# Fitting a nanobody to a bacterial HEPN domain protein

How can one binder suit a surface that is greasy, polar and charged at once? The site on this bacterial HEPN domain-containing protein combines helices, where hydrophobic side chains lie among lysines and arginines, with loops bearing serines and exposed backbone. A binder has to cover the nonpolar parts while compensating any polar group that it strips of water.

Target sequence: MPANLLIVKAKRFIQSANVLEKDGDYDSAASRLYYAMFFIAQVLLDTKSIAYSSHKAVISGFGQHFVKTGEFDPRFHRALISGFGRRQLGDYAVESGLQRSDIEAMRKDVEAFLASAQEWVKQAS

Starting nanobody (VHH) sequence: QWQLVESGGGLVQAGGSLRLSCTASGFTISDFFNGWYRQTAGNEREWVAWIVDEDFAAYADSVKGRFTISRDNAKNTVYLQMNSLKPEDTAVYYCAAYDDDGENEKDTIYWGQGTPVTVSS

In silico complex, binder last:
Amino acid sequence: MPANLLIVKAKRFIQSANVLEKDGDYDSAASRLYYAMFFIAQVLLDTKSIAYSSHKAVISGFGQHFVKTGEFDPRFHRALISGFGRRQLGDYAVESGLQRSDIEAMRKDVEAFLASAQEWVKQAS
Amino acid sequence: QWQLVESGGGLVQAGGSLRLSCTASGFTISDFFNGWYRQTAGNEREWVAWIVDEDFAAYADSVKGRFTISRDNAKNTVYLQMNSLKPEDTAVYYCAAYDDDGENEKDTIYWGQGTPVTVSS
């Protein structure tokens, strides 16, 4: 998927999370925020000509190619891993116990991650 | 025959420590993301920690600063060091190994049998 479409999709997922949060659906909001970060990580990897679609490859690839190099703050990798751990996985329901304040903290991290990624893309183009 | 086997659970006083171990047999644990979940009576499993590569881990807010996940690849084992335990940490703790191969809807999570932890006040 082209990188500009992934940024649009990430922004749509952040907006969707805002609506779900207002509805009190914190698990769904967290899932949308996780996928927003997933798409942002894919955009970054694409700037280095790396295309992954699995969660494992994208999460590891972001760490390897952007965090271990010092190019991105480890905060964003921790946010991605935390979001991954909280999403529901297949037949195993993962009860998050999330509150509004948790969603607000996640959104703050995701918005900062998006901003950093957009700046990176401007410099790489 | 691939298995994840947890050990190290038991009864402990509040403020105490336990170290949980999870040993893989039949596969190489470092080929997977590794984590811990826990389940209290009447609830679904709750995420506790993940380890991604040797240098990266994340924790649920309720355990940050008290729990540490680590991995020893030579022993094919994942650990959860649990310090400053609280009665709220009472649960069955499950080791997890996560794999996927291209589509997020086709991911697999493999579970151990669970090890009970009881924290008395």

All structures here are computed, and each effect on binding is a judgment drawn from how a structure prediction model rates the interface, with nothing measured. Numbering runs sequentially along each chain and follows no antibody scheme.

In the starting model, the binder meets the target with its framework and all three binding loops, CDR1, CDR2 and CDR3. Each candidate is made from the running best and compared with it.

## Candidate 1

What happens to predicted affinity when G102->E is introduced into the binder's CDR3?

Result: Predicted affinity rises. Glycine offers only a backbone hydrogen bond to target S53. Glutamate lies against target Y52, S54 and A57, and hydrogen-bonds to the S53 side chain and the backbone of S53 and S54. A carboxylate is a good acceptor for hydroxyls and backbone amides, which probably explains its fit to this loop. This candidate becomes the running best.

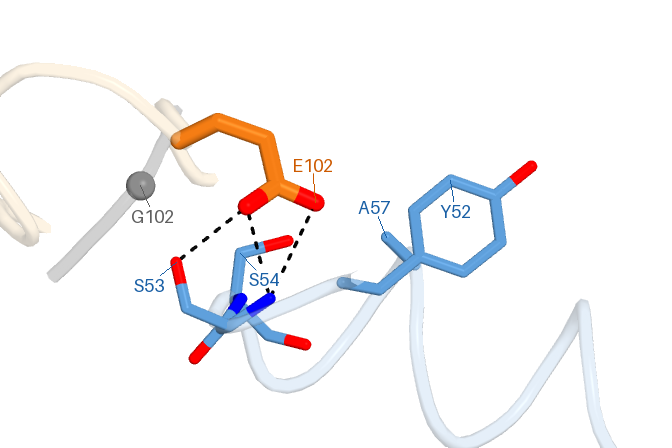
G102->E beside target Y52, S53, S54 and A57, with the old residue gray, the new side chain orange and target residues blue. Here and below, any dashes link polar atoms that lie close in one sampled model; the description keeps to bonds found in a majority of the models.

## Candidate 2

What happens to modelled binding if we go with F33->W, D53->E, D55->E and E102->S?

Result: Modelled binding gets much weaker. In CDR1, binder W33 keeps the phenylalanine's contacts with target K56, I59 and F84 but loses S60. In CDR2, binder E53 preserves a hydrogen bond to target S60, and binder E55 a salt bridge to target K68. Binder S102, however, only grazes the loop that glutamate holds. That loss is a plausible cause, though the four replacements cannot be separated.

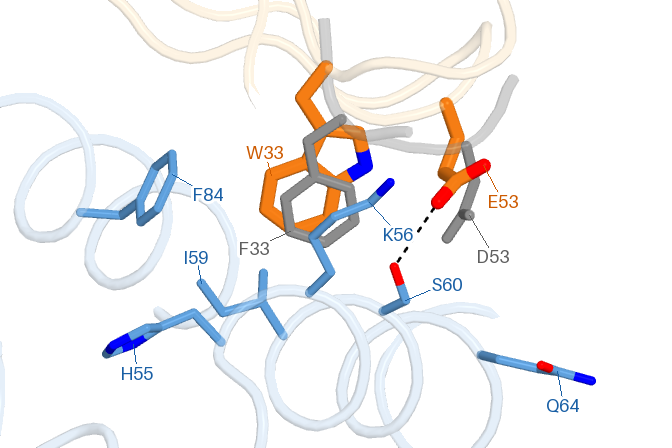
F33->W and D53->E near target K56, I59, S60 and F84.

## Candidate 3

Do F33->E and F56->S affect how the binder is predicted to bind?

Result: They seem to: predicted binding weakens greatly. In the running best, binder F33 rests on target K56, I59, S60 and F84, while binder F56 in CDR2 covers target G63, V67, K68 and H77. With both rings gone, the binder cannot be placed reliably. Lost nonpolar packing is a likely reason, at either position or both.

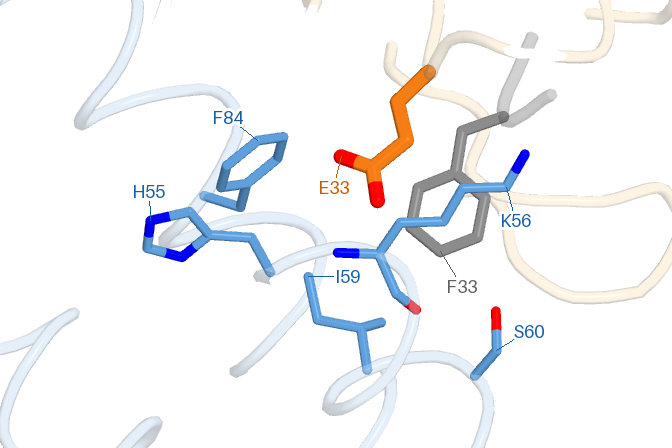
F33->E near target K56, I59, S60 and F84.

## Candidate 4

Do V52->L and E102->A render the binder less effective in the prediction?

Result: Yes, it is predicted to bind far less effectively. Binder V52 in CDR2 sits against target I59 and I81, where leucine may be too bulky, and alanine at binder position 102 cannot make glutamate's side-chain hydrogen bonds. Both explanations are inferences, since the model gives no dependable arrangement to inspect.

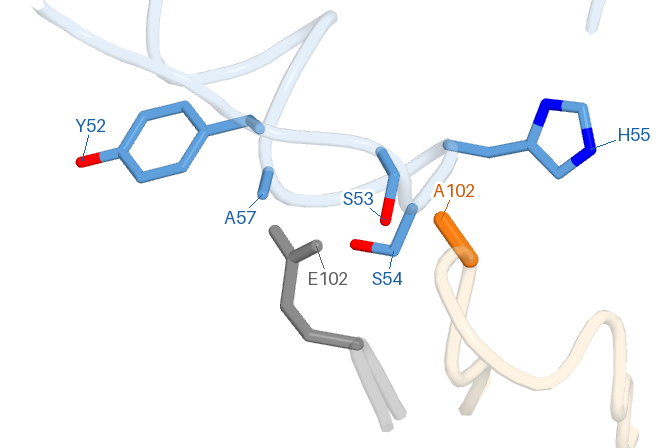
E102->A, overlaid on the earlier design's pose, beside target Y52, S53, S54 and A57.

## Candidate 5

With F33->N, is computed binding tightened or loosened?

Result: Greatly loosened, by the look of the prediction. The binder no longer settles into a clear position, and here a single replacement is responsible. Asparagine is small and polar, so it probably cannot cover target I59, F84 and the hydrocarbon stem of K56 as the ring does.

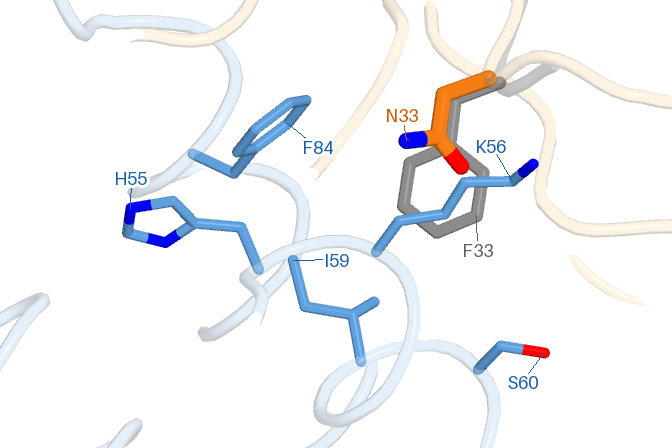
F33->N, overlaid on the earlier design's pose, near target K56, I59 and F84.

## Candidate 6

What happens to expected affinity when D31->E and F33->V are introduced into CDR1?

Result: Expected affinity falls sharply, and the new contacts are too uncertain to read. Binder D31 hydrogen-bonds to target K56 through its backbone, which glutamate could do too. Suspicion therefore leans toward binder V33, which is hydrophobic but may be too short to span target I59 and F84. The pair does not isolate it, however.

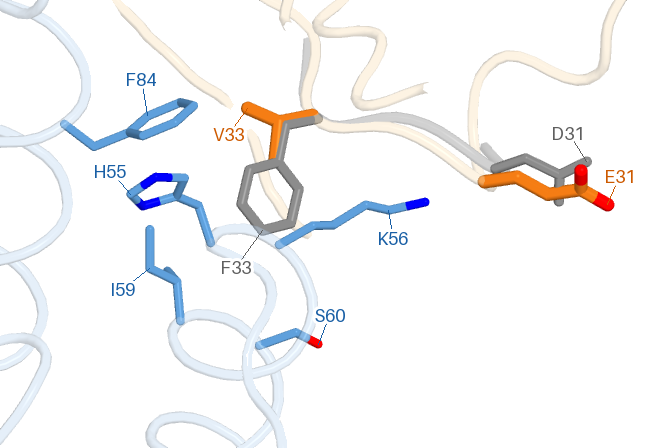
F33->V and D31->E near target K56, I59, S60 and F84.

## Candidate 7

What happens to predicted binding if we go with F33->Y, D55->T, Y98->F and D99->Y?

Result: Predicted binding gets far weaker, and no trustworthy complex emerges. Replacing binder D55 and D99 removes the charges that pair with target K68 and K56, respectively. The other replacements add a hydroxyl to one binder ring beside target F84 and take one from another. The lost salt bridges may matter, but so may either ring.

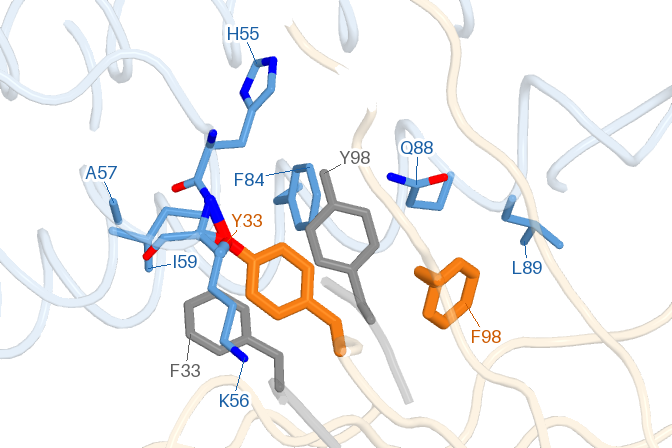
F33->Y and Y98->F near target H55, K56, I59, F84 and Q88.

## Candidate 8

Does Y98->K in CDR3 affect modelled binding?

Result: It seems to: modelled binding weakens severely. Binder Y98 leans on target F84, whereas the lysine variant has no well-defined placement. Lysine gives up the flat aromatic face and brings positive charge toward a region containing target K56 and R87. Either could account for the drop.

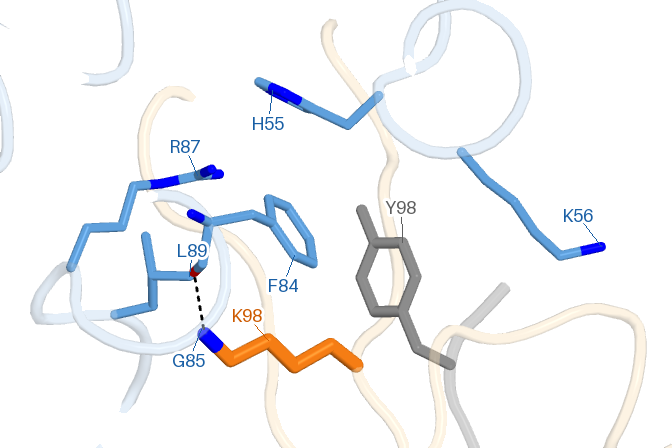
Y98->K near target H55, K56, F84 and R87.

## Candidate 9

Do F56->M and A58->L in CDR2 render the binder less effective in the model?

Result: Yes, it is expected to bind far less effectively, and its position on the target becomes uncertain. Flexible methionine may be a poor substitute for a ring against target V67 and H77. Leucine may crowd target R78 and I81, where the small binder A58 fits. Whichever matters more, keeping both positions hydrophobic is not enough.

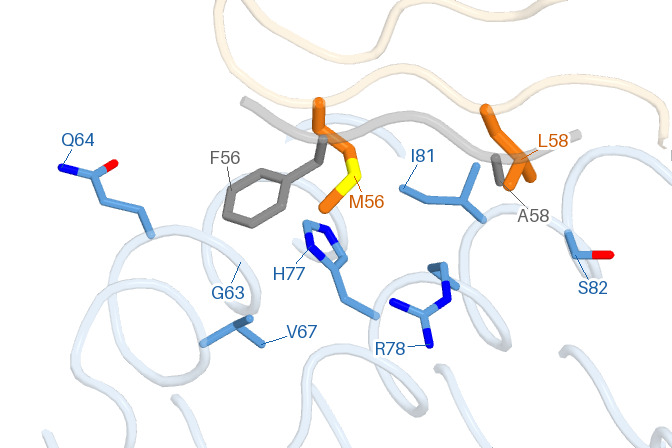
F56->M and A58->L near target V67, H77, R78 and I81.

## Candidate 10

With D31->Y, is predicted binding tightened or loosened?

Result: Loosened, according to the model. Binder Y31 makes the same backbone hydrogen bond to target K56 as aspartate, so the contacts do not explain the decline. Losing a negative charge near that lysine is one possibility.

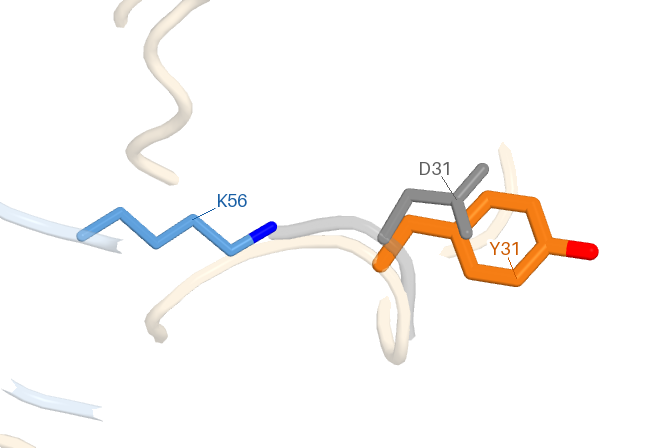
D31->Y beside target K56.

## Candidate 11

What happens to computed affinity when F56->R is introduced into the binder?

Result: Computed affinity falls steeply. The phenylalanine's packing against target G63, V67, K68 and H77 gives way to a complex that the model cannot resolve. This isolates binder position 56 as sensitive. The patch probably prefers an aromatic ring, and arginine may also be repelled by target K68.

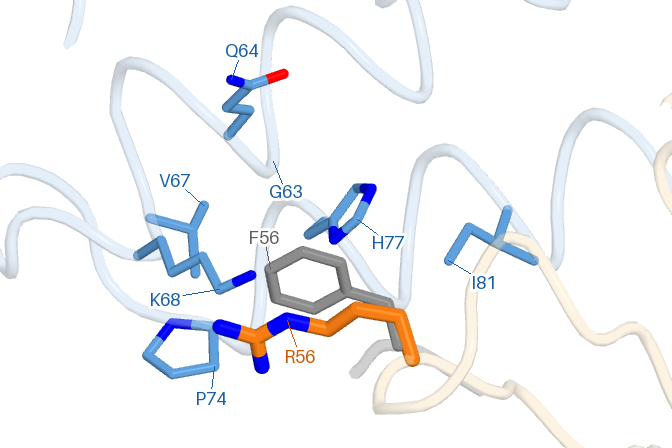
F56->R near target G63, V67, K68 and H77.

## Candidate 12

What happens to expected binding if we go with N34->I, D53->E, E102->D and I109->L?

Result: Expected binding gets weaker. Binder D102 still hydrogen-bonds to the backbone of target S53 and S54 and touches Y52, but the shorter acid loses packing against S54 and A57. At binder position 53, a hydrogen bond to target S60 fades to a glancing contact. Binder L109 in CDR3 meets target L89 as isoleucine does, and binder position 34 in CDR1 has no lasting contact either way. The altered lengths of the acids are plausible, unproven causes.

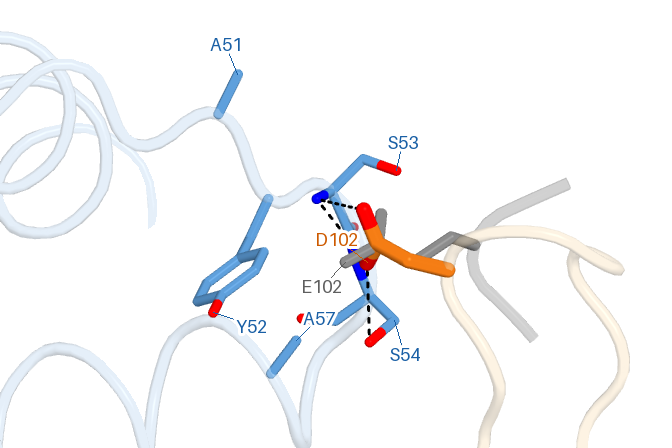
E102->D beside target Y52, S53, S54 and A57.

## Candidate 13

Do N34->L and I109->N affect predicted binding?

Result: They seem to: predicted binding improves. Binder position 109 trades packing against target L89 for a hydrogen bond to target Q88, a natural pairing of amides. In the framework, binder R45 picks up target L89 and binder Y37 packs against target G85, while some packing on target I59, A93 and V94 is lost.

Binder L34, like the asparagine before it, makes no consistent contact, but it could act on the nanobody's own structure, so neither replacement earns sole credit. Both join E102 in the new running best.

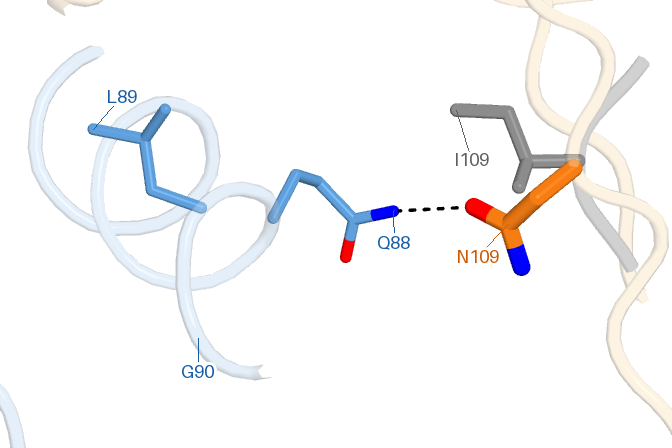
I109->N beside target Q88, L89 and G90.

## Candidate 14

Do F32->Y, F33->W, K106->E and N109->F render the binder less effective in the prediction?

Result: Yes, it is predicted to bind less effectively. Binder F109 returns to target L89 and gives up the hydrogen bond to Q88, while binder Y37 and R45 lose their contact with that leucine. A new salt bridge from binder E54 to target K68 apparently does not compensate.

Binder W33 keeps the phenylalanine's partners, binder position 32 still only brushes target K56, and binder position 106 remains without a steady partner. This points toward N109->F without isolating it.

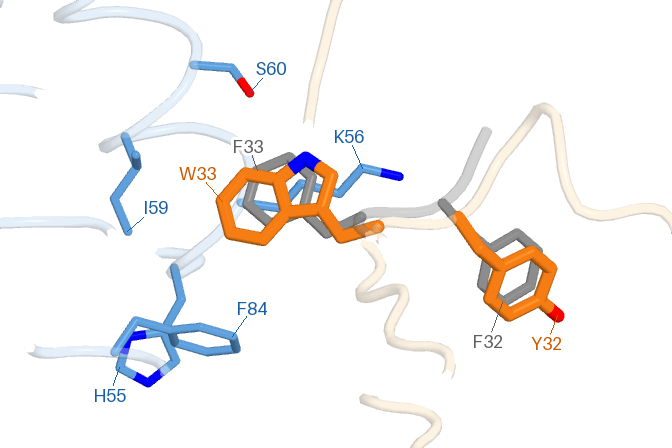
F33->W and F32->Y near target K56, I59 and F84.

## Candidate 15

With I29->F, F33->W, L34->M and D107->E, is modelled binding tightened or loosened?

Result: Tightened, by the look of the prediction. Binder W33 retains target K56, I59 and F84, and binder E107 in CDR3 keeps the aspartate's salt bridge to target R87. Binder positions 29 and 34 have no stable contact before or after, so the replaced residues' own contacts do not explain the gain.

Elsewhere, binder E105 gains a hydrogen bond to target S53, binder F56 shifts from target G63 and K68 toward R78 and I81, and binder Y98 leaves target H55. The replacements may together reseat the binder a little. All four enter the running best.

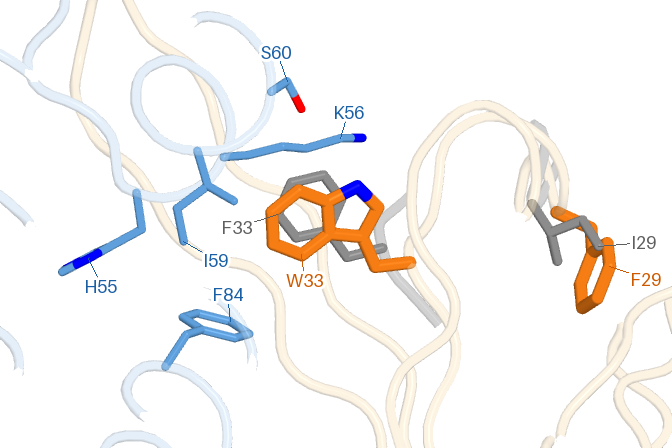
F33->W and I29->F, shown with target K56, I59 and F84.

## What this target wants from a binder

Candidate 15 is the best overall and is predicted to bind far better than the start. Relative to the start, it carries I29->F, F33->W, N34->M, G102->E, D107->E and I109->N.

Final sequence: QWQLVESGGGLVQAGGSLRLSCTASGFTFSDFWMGWYRQTAGNEREWVAWIVDEDFAAYADSVKGRFTISRDNAKNTVYLQMNSLKPEDTAVYYCAAYDDDEENEKETNYWGQGTPVTVSS

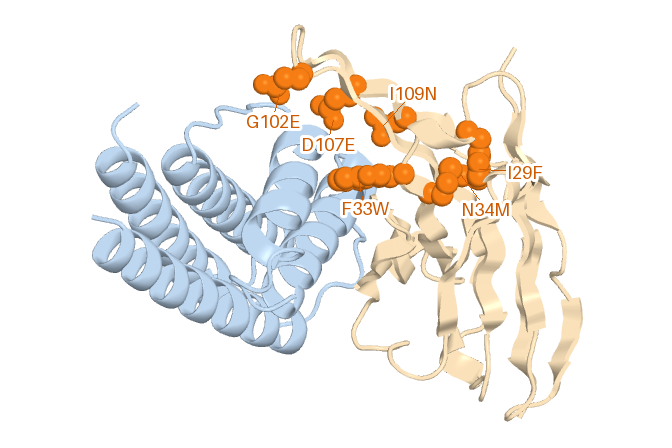
The whole final complex, with the target pale blue, the binder pale orange and side chains that differ from the start as orange spheres.

The predictions favor aromatic side chains over the target's helices. In the confidently modelled final interface, binder W33 covers target K56, I59 and F84, binder F56 covers target P74, H77, R78 and I81, and binder Y98 meets target F84 and Q88. Phenylalanine also serves at binder position 33, and since tryptophan appears in both better and worse candidates, its own advantage is unproven. Binder Y37, W47 and W50 add further packing but are never varied.

Around these rings, the predictions favor polar groups of suitable reach. The clearest case is glutamate at binder position 102, holding the target loop at S53 and S54. Binder D99 and E107 pair with target K56 and R87, respectively, and binder D53 and N109 hydrogen-bond to target S60 and Q88, although none of these is tested alone.

The predictions argue against small polar or charged replacements for the rings at binder positions 33, 56 and 98, and against tyrosine at 31. Less certainly, because the evidence comes from combined replacements, they disfavor shortening binder E102 or enlarging binder V52 and A58.